# Nanobody edits on the Leu67 face of a DUF1844 domain

Leu67 sits in the middle of this site, an exposed leucine on a target helix, with greasy nanobody side chains gathered over it. Around it the surface turns mixed: Pro64 and Ala71 continue the greasy strip, Glu59 and Asp74 bring negative charge, His70 and Gln97 offer polar groups, and Tyr100 adds a broad aromatic face. The target is a DUF1844 domain-containing protein from unclassified *Desulfuromonas*, and the binder is a nanobody, numbered here sequentially along its chain.

Nothing here was measured: both the structures and the verdicts on them were computed, with each mutant judged at its modelled interface.

Target sequence: MRISDRYRMVFDAISGHLARMRQAEQEKTAGVLDCIANAVSELRAQLETVGEIPQIKLEQRLAPILLSVHALLDRARVLLEADGCNDDAAAIWELEQQIYRLLNDL

Starting nanobody: QVQLQESGGGLVQAGGSLRLSCAGSGRTSSIFLMAWFRQAPGKEREFVSSIKRSTGSTVYRDSVKGRFTIARDNAANAVYLQMNSLKPEDTAVYYCAALDRETPSEYWGQGTQVTVSS

In the starting model, the nanobody's Leu33, Phe37, Phe47 and Leu99 all met the target's Leu67. Lys52 formed a salt bridge with Glu59, and Phe32 and Arg101 lay against Tyr100. This was the first template; each mutant was compared with the template of its moment.

## L99V + E106A

Both edits fell in CDR3. Leu99 touched the target's Leu67. Glu106 hydrogen-bonded to His70 and the backbone of Ala71, but its negative charge sat close to Asp74. Predicted binding was reduced, so the template stayed. Val99 met Tyr100 instead of Leu67, and Ala106 only grazed His70. The lost polar contacts at 106 probably mattered, though the pair cannot be separated.

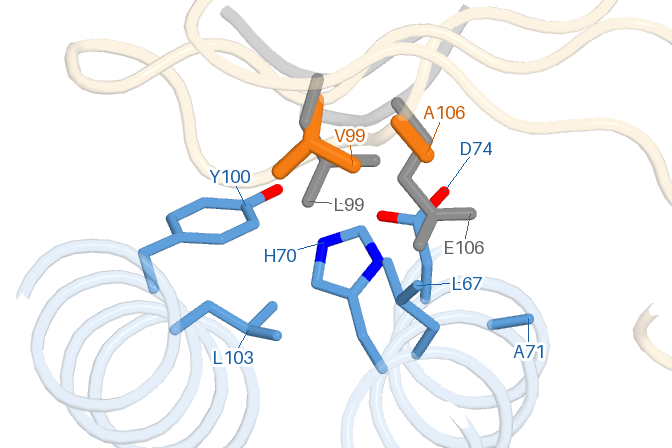
Close-up of L99V and E106A, old side chains gray and new ones orange, with the target's Leu67, His70, Ala71, Asp74, Tyr100 and Leu103 in blue. Dashes in these pictures mark polar contacts in a single prediction; some don't hold up in repeat predictions, and the text doesn't count them.

## S57T

Ser57, in CDR2, hydrogen-bonded to the target's Glu59. Threonine keeps the hydroxyl and adds a methyl group. The mutant had reduced predicted binding, and the template was kept. Thr57 still touched Glu59 but no longer hydrogen-bonded to it, perhaps because the extra bulk disturbed a close fit.

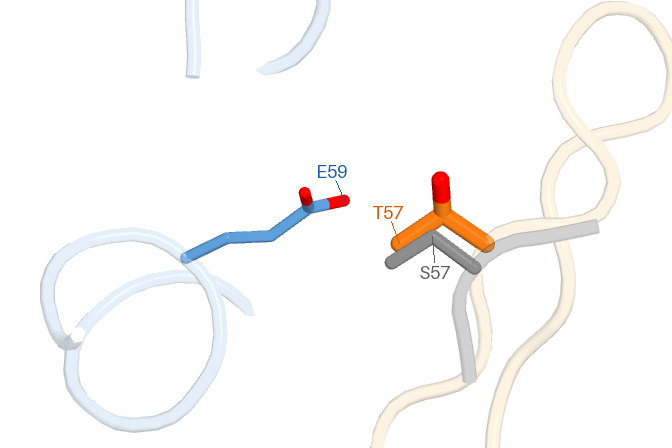
Close-up of S57T beside the target's Glu59.

## S57K

The same serine, with its hydrogen bond to Glu59, was replaced by a long, positively charged lysine. On paper, opposite charges should attract. Predicted binding was greatly reduced, and the template did not change. The model did not settle on a trustworthy placement, so there are no new contacts to read; the side chain's length may have outweighed its favorable charge.

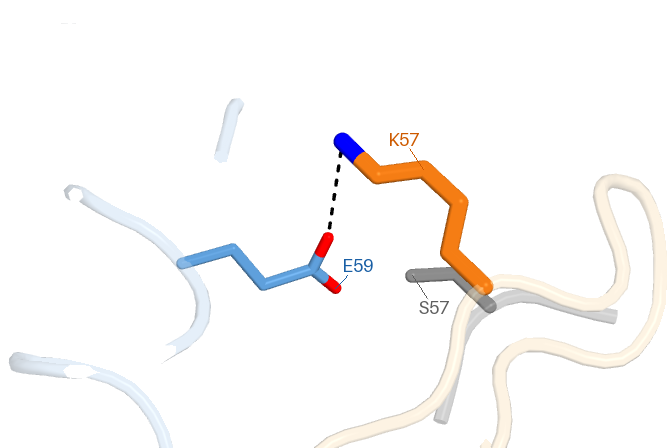
Close-up of S57K beside the target's Glu59.

## S57Q

Glutamine at 57 is uncharged and can hydrogen-bond, but it is longer than the serine that bonded to Glu59. This edit, too, left predicted binding greatly reduced, and the template held. Again the placement was too uncertain to interpret. Size is a plausible common problem, since threonine, lysine and glutamine are all larger than serine.

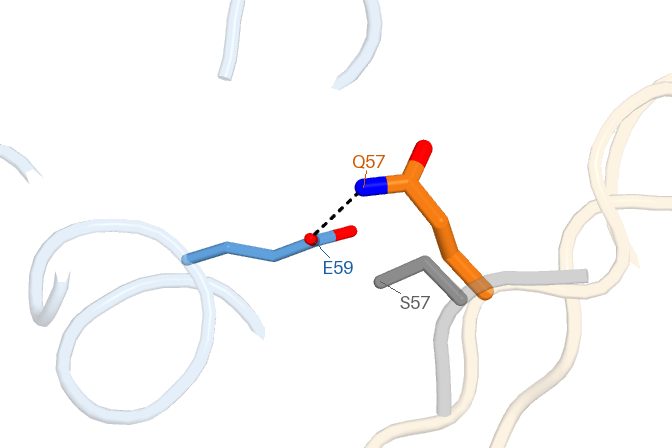
Close-up of S57Q beside the target's Glu59.

## L33I

Leu33, in CDR1, rested on the target's Leu67. Isoleucine has the same number of carbons, branched closer to the backbone. Predicted binding was improved, and L33I entered the template. Ile33 kept Leu67 and also reached Leu103, while the neighboring Phe32 gained Asn104. The changed shape probably suited this greasy patch slightly better.

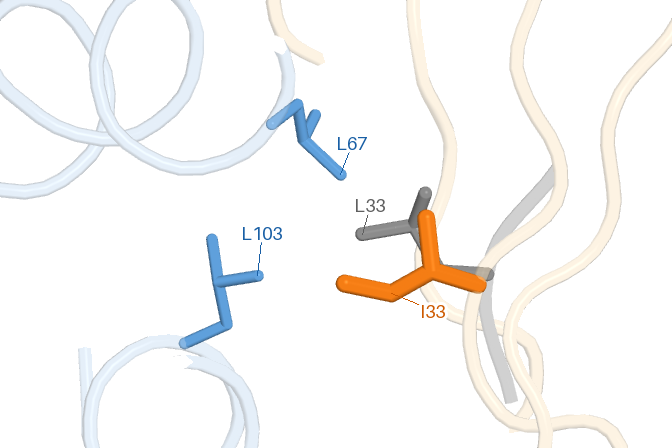
Close-up of L33I with the target's Leu67 and Leu103.

## E106W

In the new template, Glu106 still hydrogen-bonded to the target's His70 and touched His70, Ala71 and Asp74, with its charge near that of Asp74. Tryptophan swaps the acid for a large aromatic ring system. Predicted binding was greatly improved, and the edit was carried forward. Trp106 covered Leu67, His70, Ala71 and Asp74, hydrogen-bonded to His70, and made a backbone hydrogen bond to Asp74. Losing the like charge and gaining aromatic surface likely both helped, even though Phe37 and Leu99 gave up their contacts with Leu67.

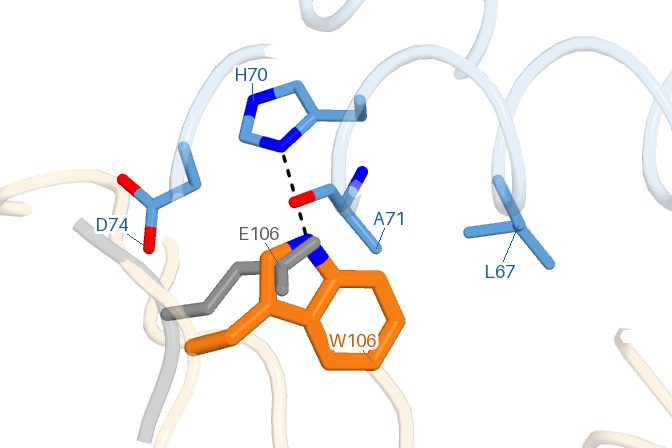
Close-up of E106W with the target's Leu67, His70, Ala71 and Asp74.

## W106F

Phenylalanine is also aromatic, but smaller than Trp106 and without its polar ring nitrogen. At stake were the tryptophan's broad contacts and its hydrogen bonds to His70 and Asp74. The template survived this edit: predicted binding was reduced. Phe106 still covered Leu67, His70 and Ala71, but both hydrogen bonds and the contact with Asp74 were gone. Greasy surface alone apparently did not replace them.

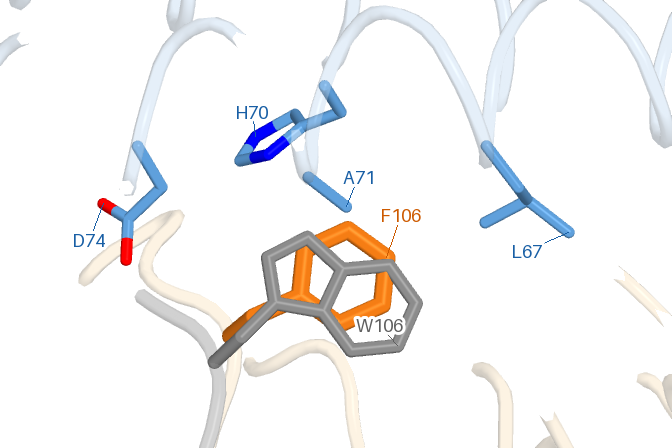
Close-up of W106F with the target's Leu67, His70, Ala71 and Asp74.

## F32L

Phe32, in CDR1, lay against the target's Tyr100. Leucine stays greasy but lacks the aromatic ring. Predicted binding came out reduced, leaving the template as it was. Leu32 still met Tyr100, yet contacts elsewhere were lost: Ile33 with Leu67, Ser57's hydrogen bond to Glu59, and Val59 with Gln60. An aromatic partner may simply suit Tyr100 better.

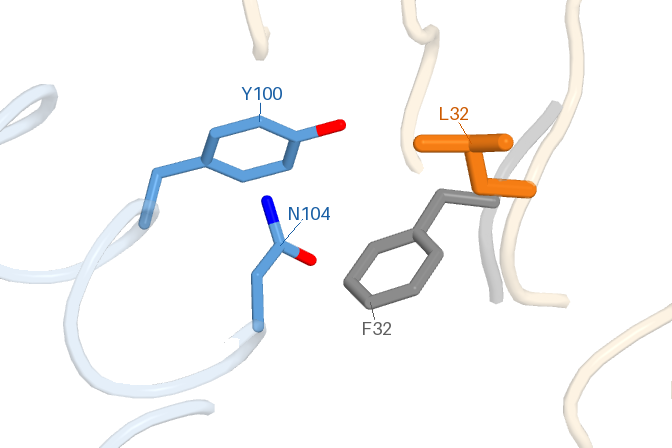
Close-up of F32L with the target's Tyr100 and Asn104.

## S50A + L99T

Ser50, in CDR2, only grazed the target's Leu67, and Leu99 now made just light contact with Leu67 and His70. The edits removed a hydroxyl at 50 and placed one at 99. This mutant's predicted binding was greatly reduced, and the template stayed. Ala50 sat much as Ser50 had, while Thr99 merely brushed Tyr100. Backbone hydrogen bonding from Trp106 to Asp74 also disappeared. A more polar residue at 99 may be a poor match for greasy surroundings, but the pair leaves this unproven.

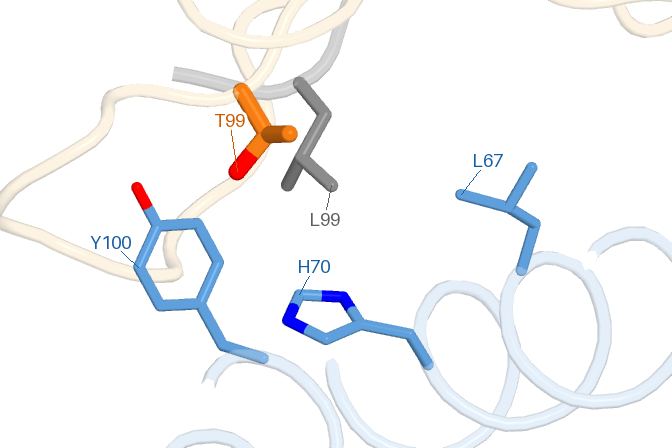
Close-up of L99T with the target's Leu67, His70 and Tyr100.

## K52L + W106F

Lys52, in CDR2, held a salt bridge with the target's Glu59; Trp106 had the contacts described above. Here the lysine lost its charge while the tryptophan was again cut to phenylalanine. Predicted binding was greatly reduced, with no change of template. No reliable placement emerged for either new side chain. Because W106F alone did less harm, K52L probably added its own cost, consistent with the loss of a positive charge facing Glu59.

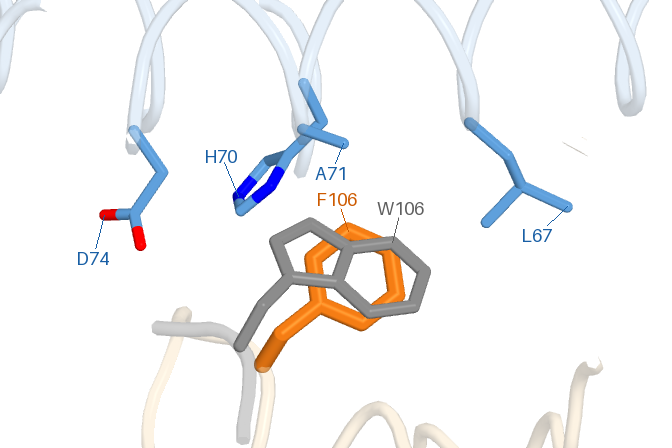
Close-up of W106F from the K52L + W106F mutant, with the target's Leu67, His70, Ala71 and Asp74.

## L99F + R101H

These CDR3 edits enlarged Leu99, which lightly touched the target's Leu67 and His70, and shortened Arg101, which lay on Tyr100. The result was greatly reduced predicted binding, and the template remained. Phe99 met His70 and Tyr100, and His101 kept Tyr100, but Pro104 lost Gln97. Those contacts do not account for so large a drop, nor do they show which edit caused it.

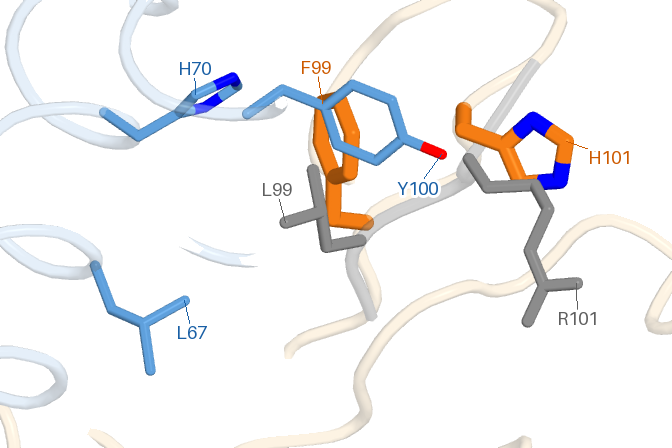
Close-up of L99F and R101H with the target's Leu67, His70 and Tyr100.

## I33M

Ile33 touched the target's Leu67. Methionine is similarly greasy but longer and more flexible. Predicted binding was reduced, so isoleucine stayed in the template. Met33 still met Leu67, and the contacts offer no clear explanation; flexibility is one possible cost.

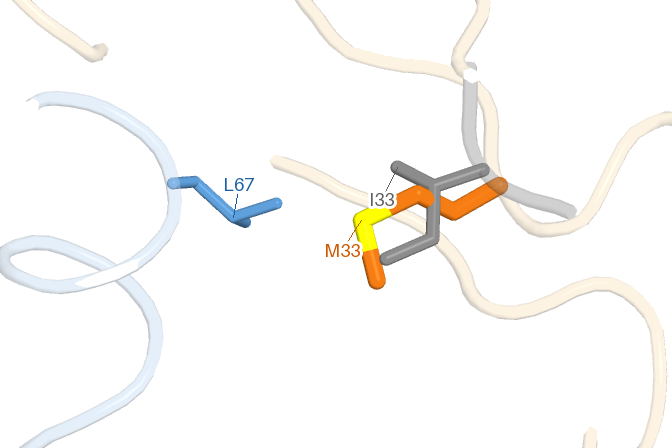
Close-up of I33M with the target's Leu67.

## W106S

This edit replaced the large Trp106, with its span from Leu67 to Asp74, by a small polar serine. Predicted binding was greatly reduced, and the template kept its tryptophan. Ser106 hydrogen-bonded to Asp74 but lost the rest of the span. Phe37 and Leu99 regained Leu67, which evidently did not compensate for the missing aromatic bulk.

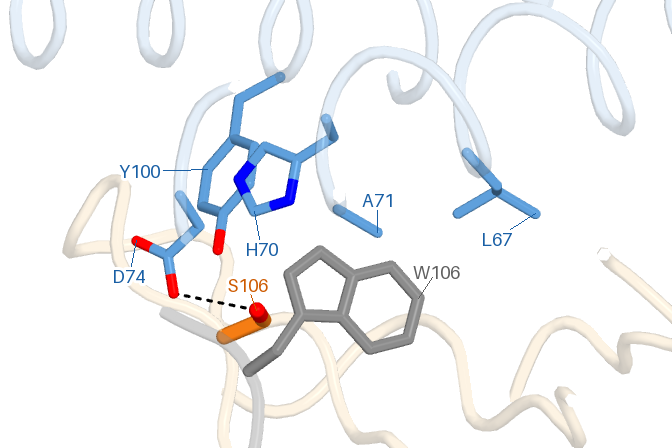
Close-up of W106S with the target's Leu67, His70, Ala71, Asp74 and Tyr100.

## R53S + P104R

Arg53, in CDR2, had no steady contact with the target. Pro104, in CDR3, touched Gln97. One edit removed a positive charge and the other introduced one. Predicted binding was improved, and both edits joined the template. Arg104 met Trp93 and Tyr100 and hydrogen-bonded to Gln97, while Arg101 let go of Tyr100. Ser53 remained without steady contact, so arginine's longer reach at 104 is the likelier source of the gain, though neither edit was tested alone.

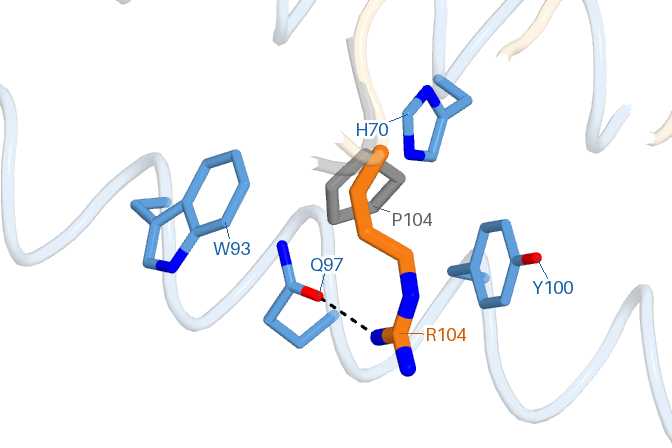
Close-up of P104R with the target's His70, Trp93, Gln97 and Tyr100.

## T58H

Thr58, in CDR2, barely met the target's Gln60. Histidine is larger and has a polar ring. Predicted binding was essentially unchanged, and the template was retained. His58 made a hydrogen bond to Gln60 through its backbone, not its side chain, which may be why the new ring mattered little.

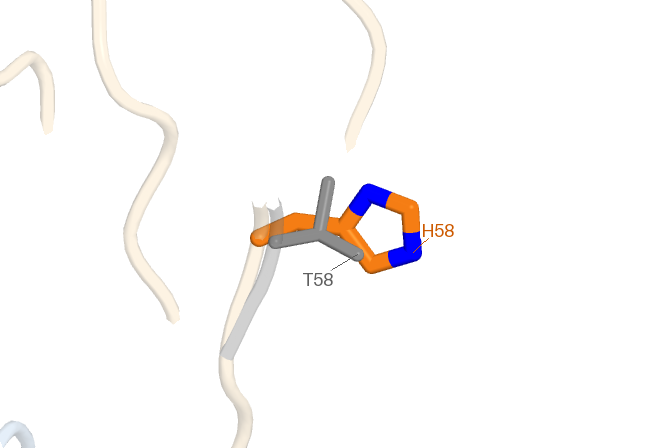
Close-up of T58H, with no target residue near enough to be drawn.

## L99I

In the current template, Leu99 touched the target's Tyr100. Isoleucine is an equally greasy, similarly sized replacement. Predicted binding held level, and leucine stayed. Ile99 also met Tyr100. Lys52 exchanged its salt bridge with Glu59 for a hydrogen bond to the backbone of Leu103. Similar size and greasiness probably explain the tie.

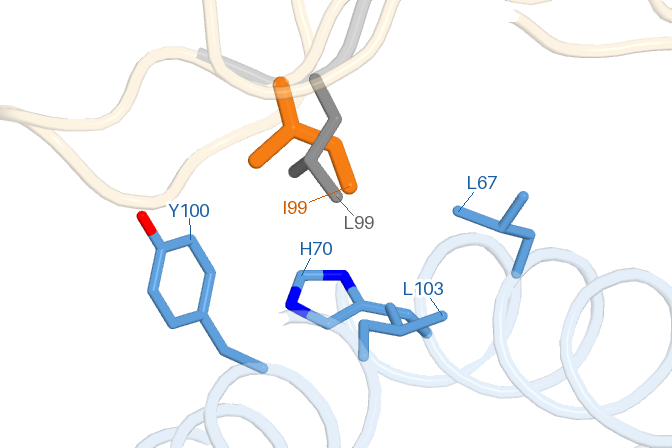
Close-up of L99I with the target's Leu67, His70, Tyr100 and Leu103.

## L99G

Glycine took away the whole side chain that had touched Tyr100. Predicted binding was greatly reduced, and the template stood. Gly99 had no steady target contact, Phe32 lost Leu103, and Trp106 lost its contact and backbone hydrogen bond with Asp74. Position 99 seems to need greasy bulk, perhaps partly to support its neighbors.

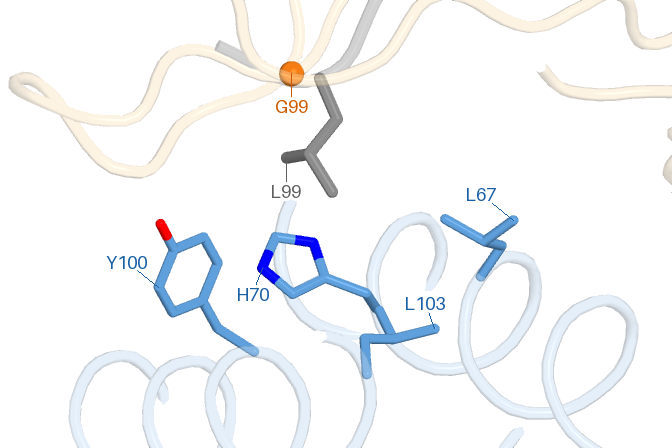
Close-up of L99G with the target's Leu67, His70, Tyr100 and Leu103.

## The final design

The best design carried L33I, R53S, P104R and E106W, and its predicted binding was greatly improved over the start.

Final nanobody: QVQLQESGGGLVQAGGSLRLSCAGSGRTSSIFIMAWFRQAPGKEREFVSSIKSSTGSTVYRDSVKGRFTIARDNAANAVYLQMNSLKPEDTAVYYCAALDRETRSWYWGQGTQVTVSS

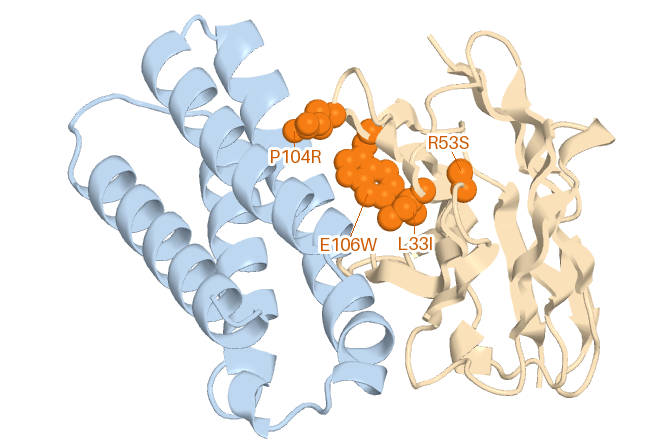
The whole final complex, with the target pale blue, the nanobody pale orange, and the side chains that differ from the start shown as orange spheres.

## What this target wants from a binder

The predictions favor a large aromatic residue at 106 that can also hydrogen-bond: tryptophan spans Leu67 to Asp74, whereas phenylalanine and serine fell short and glutamate set like charges together. Position 33 favors isoleucine over leucine or methionine, and 32 favors phenylalanine against Tyr100. At 99, leucine and isoleucine were equivalent and glycine was poor; valine, threonine and phenylalanine were tried only in pairs, so their own effects remain open.

Near Glu59, serine is favored at 57, where every larger replacement did worse, even positively charged lysine. Lysine at 52 looks worth keeping for its charge, although its loss was tested only alongside W106F. Arginine at 104 is promising for reaching Trp93, Gln97 and Tyr100, with the caution that it arrived together with R53S. Position 58 appears tolerant. Overall, the predictions advise against negative charge beside Asp74, lost bulk over the greasy center, and oversized side chains at 57.